Target, a DUF3263 domain-containing protein from Williamsia (possibly a single domain of it): MYASTRIQQHIARWTPDRYDTAMIEFALQWQYFGGGDAAEIFETFGLPERHYFQRLLGWMSADGVPGVDDDARCRITEVCHRRLAA

Starting nanobody (VHH): QVQLQESGGGLVQAGGSLRLSCTTSGLPSSIREISWFRQAPGEEREFVGAILLLSGITDYADSVKGRFTISRDNAKNTFYLQMNSLKTEDTAVYYCAASSKYIAYSPSDVDYWGQGTQVTVSS

This is the structural model for those sequences.
């Protein structure tokens, strides 16, 4: 009982689900503005922009991304292709 | 002017349910999530759960997962914390919070706080 009642707080902790949801929220925020600049992507996620857009594109290709409707999925996919074309 | 106003707190028996409300106004467009924190006497504020404003995706602390649910009304001015299967350990002041961070699990990441509402779970 006593050990199981400790507060579980994770300051600055990143998990795959929470990291994924933050990247989706960022993509939705910037979908009409070219996807966000590389400096902000790195500052926010610790990722080079290429890695960020590769990961995002992978999720947009999967079925049933929560919080992303068909129009947003198409728009974000096109942004990813544009940013990855170098 | 940013305002976060909690309501719905009170006294409830263990095993019971309670729904908290957070009415928001004046939130800057930079706000990315609405969250709930709680603070028991002599303890630090701890994360309870959050909802991201664009995606609507929710996340919860392990201690409340499956028992608490965050939702939002159609007007998107009010957020709810539905608390089911309440335990005495859930007794705390509950705070509504707004953050411009994409993941804000620490009180230090919060930009705006409500005043808090007391929830007391009796055995």

The site centres on the target helix carrying T21, A22, E25, F26, L28 and Q29, with R18, T44 and the loop residue P66 nearby. The nanobody's CDR2 gathers around target E25, hydrogen bonding to it through the backbone of L53, L54 and S55 and through the S55 hydroxyl. From CDR3, Y102 lies against the helix, while I103 and Y105 meet target R18. In CDR1, R32 reaches target Q29.

Numbering is sequential along each chain, with no antibody scheme, and all substitutions are in the nanobody. Both the structures and the effects on binding are computed rather than measured, so they may be mistaken.

## Design 1

I57T + Y105H is predicted to weaken binding. In the starting design, I57 rests against target T21 and P66, and Y105 lies against target R18 and hydrogen bonds to it. Both replacements are smaller and may cover these surfaces less well, but the variant cannot be placed reliably. The starting design remains the baseline.

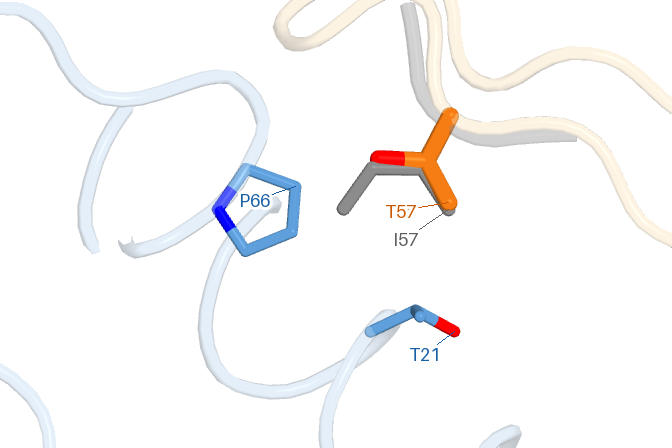
I57T laid onto the starting pose near target T21 and P66, with the old side chain gray, the new one orange and target residues blue. The close-ups each come from a single predicted structure, whose polar contacts are dashed; the description keeps to bonds found in a majority of the models.

## Design 2

With L52F + Y105T, the modelled interaction gets stronger, and the pair enters the baseline. F52 touches target T21 and E25 as leucine did, perhaps covering them better with its ring. T105 still contacts target R18 but lacks the tyrosine's hydrogen bond, and nanobody D59 loses its packing against that arginine while keeping a salt bridge. These contacts do not clearly explain the gain.

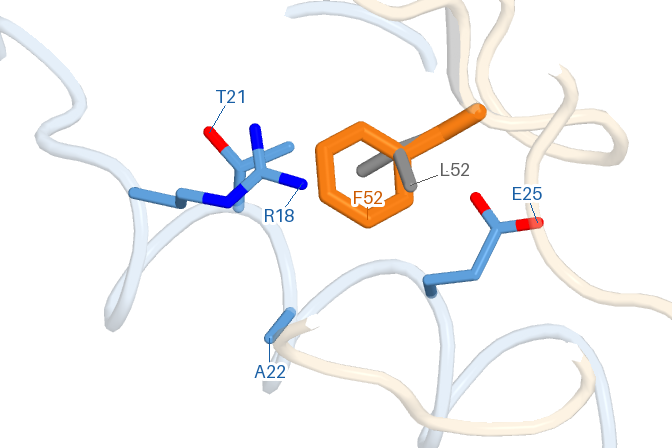
L52F beside target R18, T21, A22 and E25.

## Design 3

F52L + S55T is far inferior by the score and is dropped. In the baseline, F52 covers target T21 and E25, while S55 hydrogen bonds to E25 and sits against target G67. No dependable complex emerges for the variant. Since the starting design accommodates L52, suspicion falls on threonine, whose extra methyl may crowd the loop.

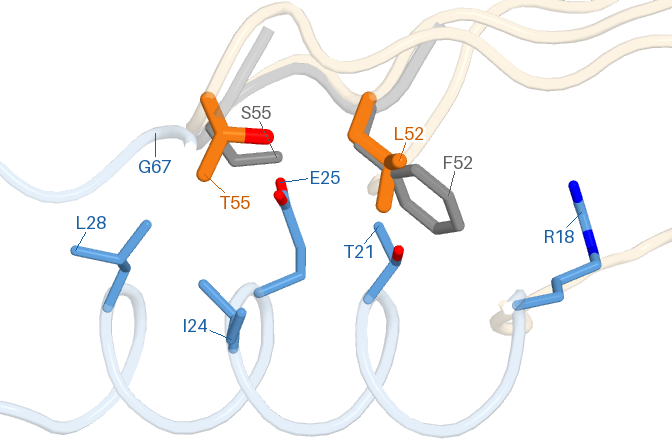
F52L + S55T overlaid on the baseline pose near target T21, E25 and G67.

## Design 4

R32H + L54P is predicted to impair binding severely, so the baseline stands. R32 normally touches target Q29, and L54 lies across target E25, L28 and Q29 with its backbone bonded to E25. The new arrangement is uncertain, but proline has no amide hydrogen to donate and could distort the loop, while histidine has less reach than arginine.

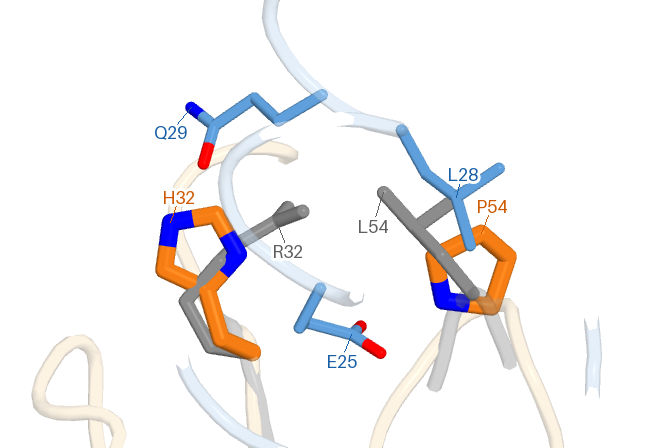
R32H + L54P laid onto the baseline pose beside target E25, L28 and Q29.

## Design 5

The modelled interaction gets much weaker with F52E + Y102W, and neither is kept. Glutamate would put a negative charge where F52 meets target E25, inviting repulsion. Tryptophan may be too bulky where Y102 fits against target E25, F26 and T44 and hydrogen bonds to Q29. Without a trustworthy model of the variant, either explanation remains possible.

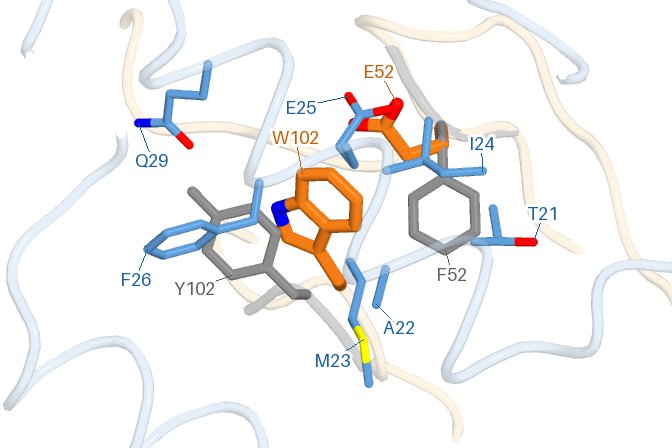
F52E + Y102W overlaid on the baseline pose near target T21, E25, F26 and Q29.

## Design 6

I57L + D59I is predicted to strengthen binding and becomes the baseline. L57 keeps the contacts with target T21 and P66 and adds I24 and G67, spanning more of the surface between helix and loop. At position 59, the salt bridge to target R18 gives way to isoleucine packing against R18 and T21. Broader nonpolar contact seems to outweigh the lost charge pair, though the two contributions cannot be separated.

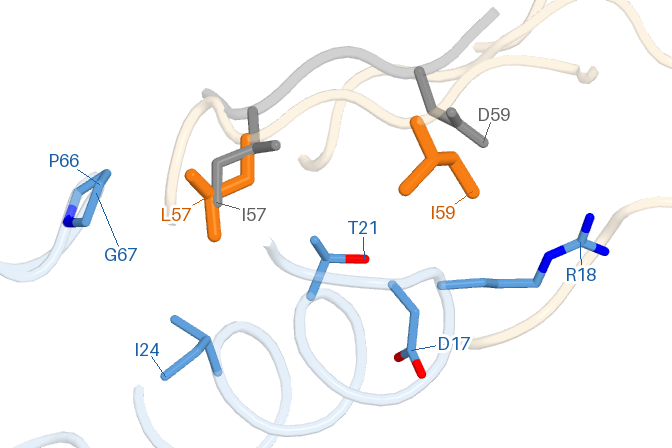
I57L + D59I among target R18, T21, I24, P66 and G67.

## Design 7

R32K + F52L leaves predicted binding essentially unchanged, and the baseline stays. R32 hydrogen bonds to target Q29, whereas K32 only grazes E25 and Q29. L52 retains the phenylalanine's contacts with target T21 and E25 but loses A22. Meanwhile nanobody Y102 recovers a hydrogen bond to target Q29 that the baseline lacks, which may offset these losses.

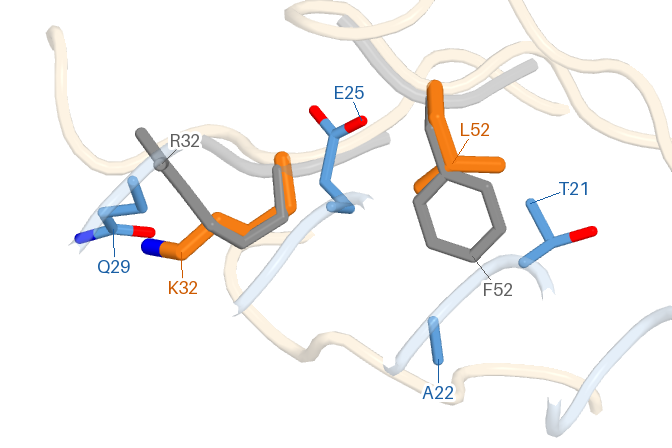
R32K + F52L beside target T21, A22, E25 and Q29.

## Design 8

By the score, L54P + T105R is far inferior, and it is discarded. Proline again threatens the backbone bond to target E25 and removes the leucine lying on the helix. T105, which in this baseline both touches and hydrogen bonds to target R18, becomes a like charge beside that arginine. Either could explain why the variant finds no convincing position.

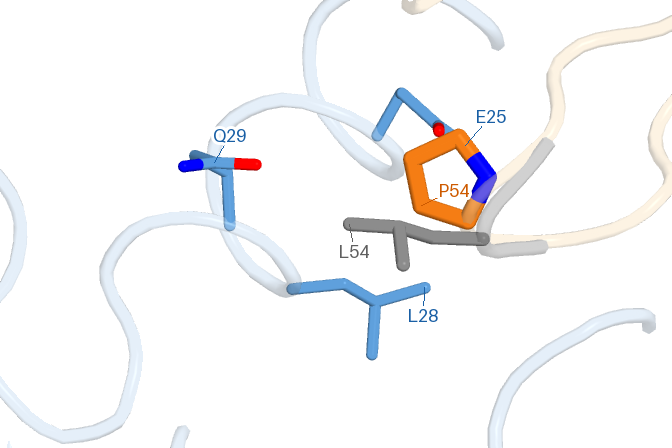
L54P laid onto the baseline pose near target E25, L28 and Q29.

## Design 9

Y102R + I103N is predicted to weaken binding greatly and is set aside. In the baseline, Y102 rests on target E25, F26 and T44, and I103 on target R18, Y19 and A22. The variant's contacts are unresolved, but exchanging a ring and a hydrophobic neighbour for strongly polar side chains plausibly strips CDR3 of much of its packing.

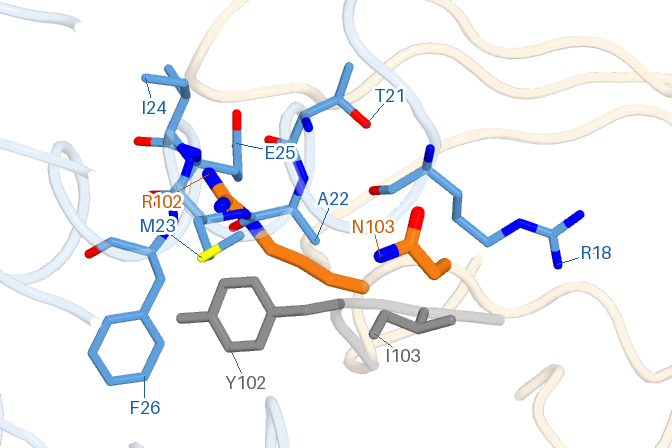
Y102R + I103N overlaid on the baseline pose near target R18, A22, E25 and F26.

## Design 10

L54R + S55N makes the modelled interaction much weaker, leaving the baseline in place. Arginine brings a charge to the spot where L54 meets target L28, and asparagine replaces the compact hydroxyl bonded to target E25. Both can donate hydrogen bonds, yet no reliable complex results, suggesting that shape matters here as well as polarity.

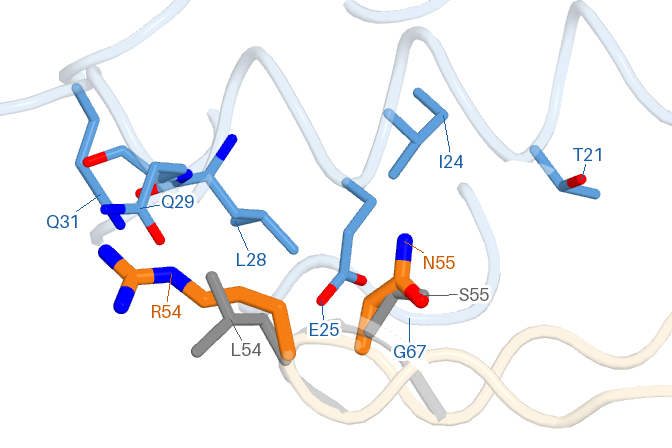
L54R + S55N laid onto the baseline pose near target E25, L28, Q29 and G67.

## Design 11

R32S + Y102S is predicted to impair binding sharply and is not retained. R32 reaches target Q29, and the Y102 ring spans target E25, F26 and T44. Serine is probably too short for either job, although the variant is placed too uncertainly to confirm this.

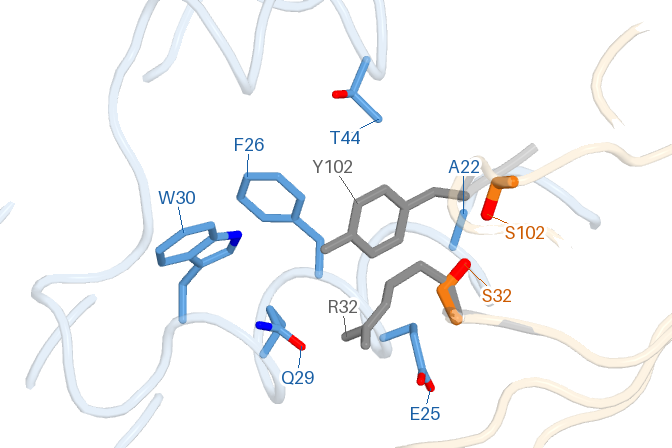
R32S + Y102S overlaid on the baseline pose near target E25, F26, Q29 and T44.

## Design 12

With R32D + Y102W, the design is far inferior by the score, and the baseline holds. Aspartate replaces the arginine bonded to target Q29 with a short acid, potentially near target E25. Tryptophan enlarges the ring beside target F26 and T44. As in design 5, it accompanies an unsettled complex, which hints at poor fit without isolating the cause.

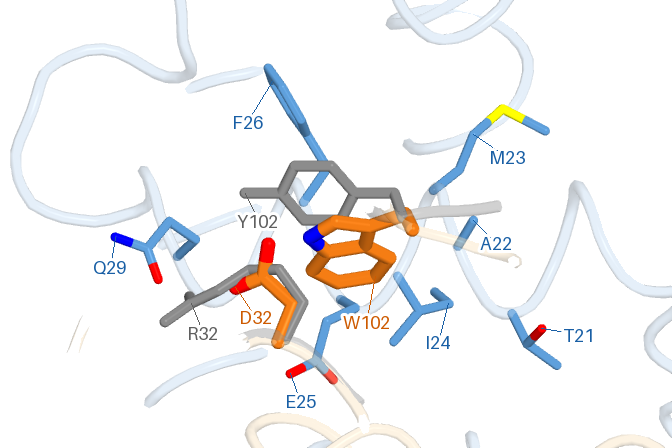
R32D + Y102W laid onto the baseline pose near target E25, F26 and Q29.

## Design 13

R32K + E33R is predicted to improve binding, and both are carried forward. The contacts do not explain this: K32 gives up the hydrogen bond to target Q29 and merely brushes the helix, while position 33 has no persistent target contact before or after. Reversing its charge may improve longer-range attraction to the acidic site, or alter how the nanobody's loops sit.

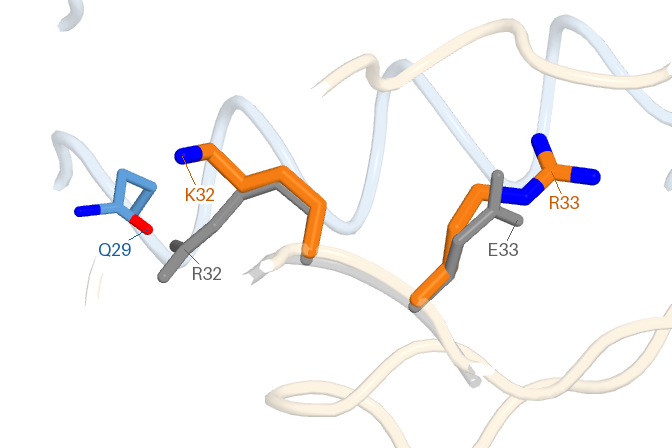
R32K + E33R with target Q29.

## Design 14

The modelled interaction gets stronger with L53K + I103R, giving a new baseline. K53 preserves the backbone bond to target E25. I103, by now resting only on target Y19, becomes an arginine that forms a salt bridge with target D20 and lies against A22 and F45. Nanobody I59 loses contact with target R18. Arginine's combination of length and charge plausibly drives the gain, though K53 may contribute.

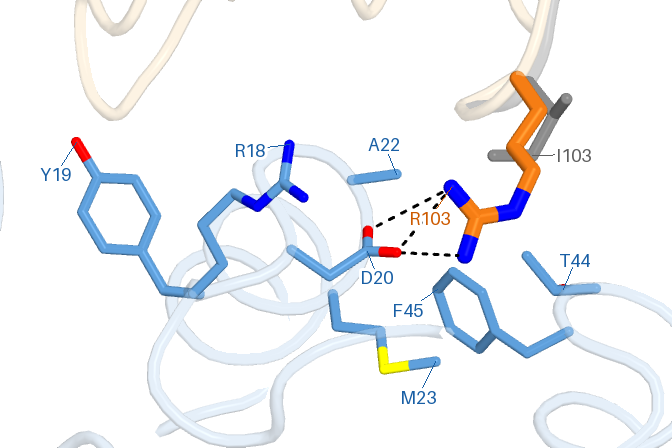
I103R among target Y19, D20, A22 and F45.

## Design 15

F52I + S55L is predicted to weaken binding drastically and is dropped. Isoleucine replaces the ring covering target T21, A22 and E25, and leucine cannot reproduce the serine hydroxyl's bond to E25. The variant has no credible placement, consistent with a disrupted fit around that glutamate.

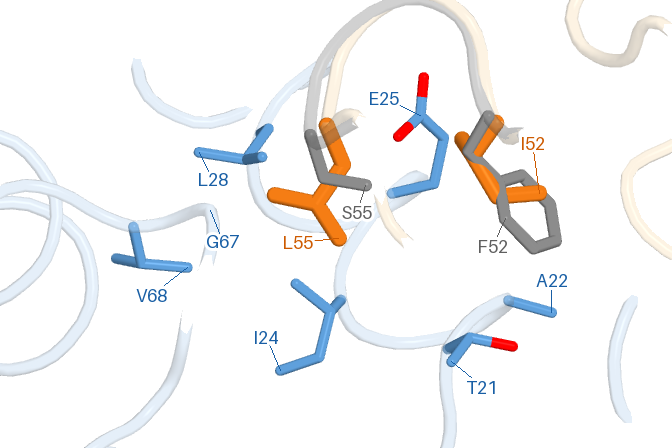
F52I + S55L overlaid on the baseline pose near target T21, A22, E25 and G67.

## Design 16

S55I + L57V proves far inferior by the score and is not adopted. The hydroxyl bonded to target E25 disappears again, and valine shortens the side chain spanning target Y19, T21, I24 and P66. The new contacts are uncertain, but lost hydrogen bonding and looser packing could both contribute.

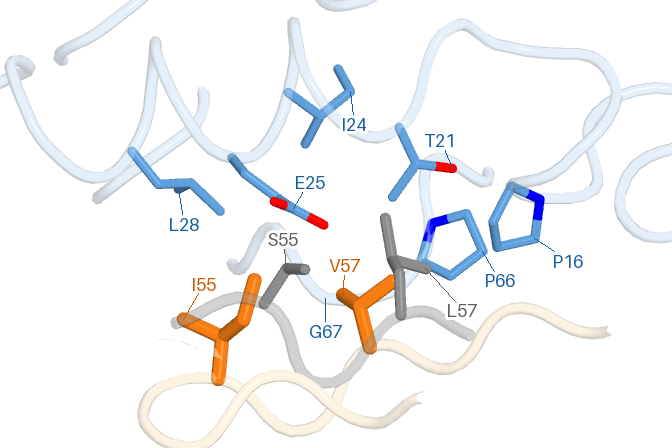
S55I + L57V near target T21, I24, E25 and P66.

## What the target wants

The best design is design 14, far superior to the start by the score and with a confidently modelled interface. It carries R32K + E33R + L52F + L53K + I57L + D59I + I103R + Y105T.

Its sequence: QVQLQESGGGLVQAGGSLRLSCTTSGLPSSIKRISWFRQAPGEEREFVGAIFKLSGLTIYADSVKGRFTISRDNAKNTFYLQMNSLKTEDTAVYYCAASSKYRATSPSDVDYWGQGTQVTVSS

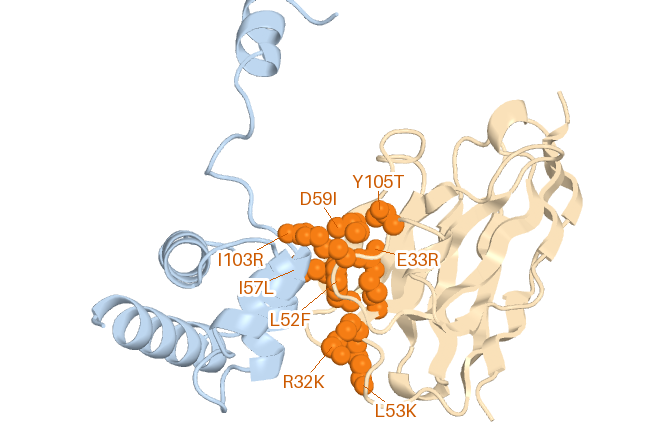
The whole final complex, with the target pale blue, the nanobody pale orange and side chains that differ from the start as orange spheres.

The predictions favor a CDR2 that holds target E25 through the backbone of positions 53 to 55 and a small serine hydroxyl at 55. Around this they favor hydrophobic side chains: phenylalanine at 52, though leucine is tolerated, leucine at 54 against target L28, leucine at 57 between helix and loop, and isoleucine at 59 on target T21.

In CDR3, they favor tyrosine at 102 against target F26 and T44, and arginine at 103 reaching target D20 and F45, with threonine sufficient at 105. Basic residues at nanobody positions 32, 33 and 53 suit the models despite little direct side-chain contact.

The changes to avoid are proline or arginine at 54, anything larger than serine at 55, acids at 32 or 52, shorter side chains at 57, and replacement of Y102. Each appears only in designs with weaker predicted binding, but always alongside another substitution, so its individual cost remains an inference.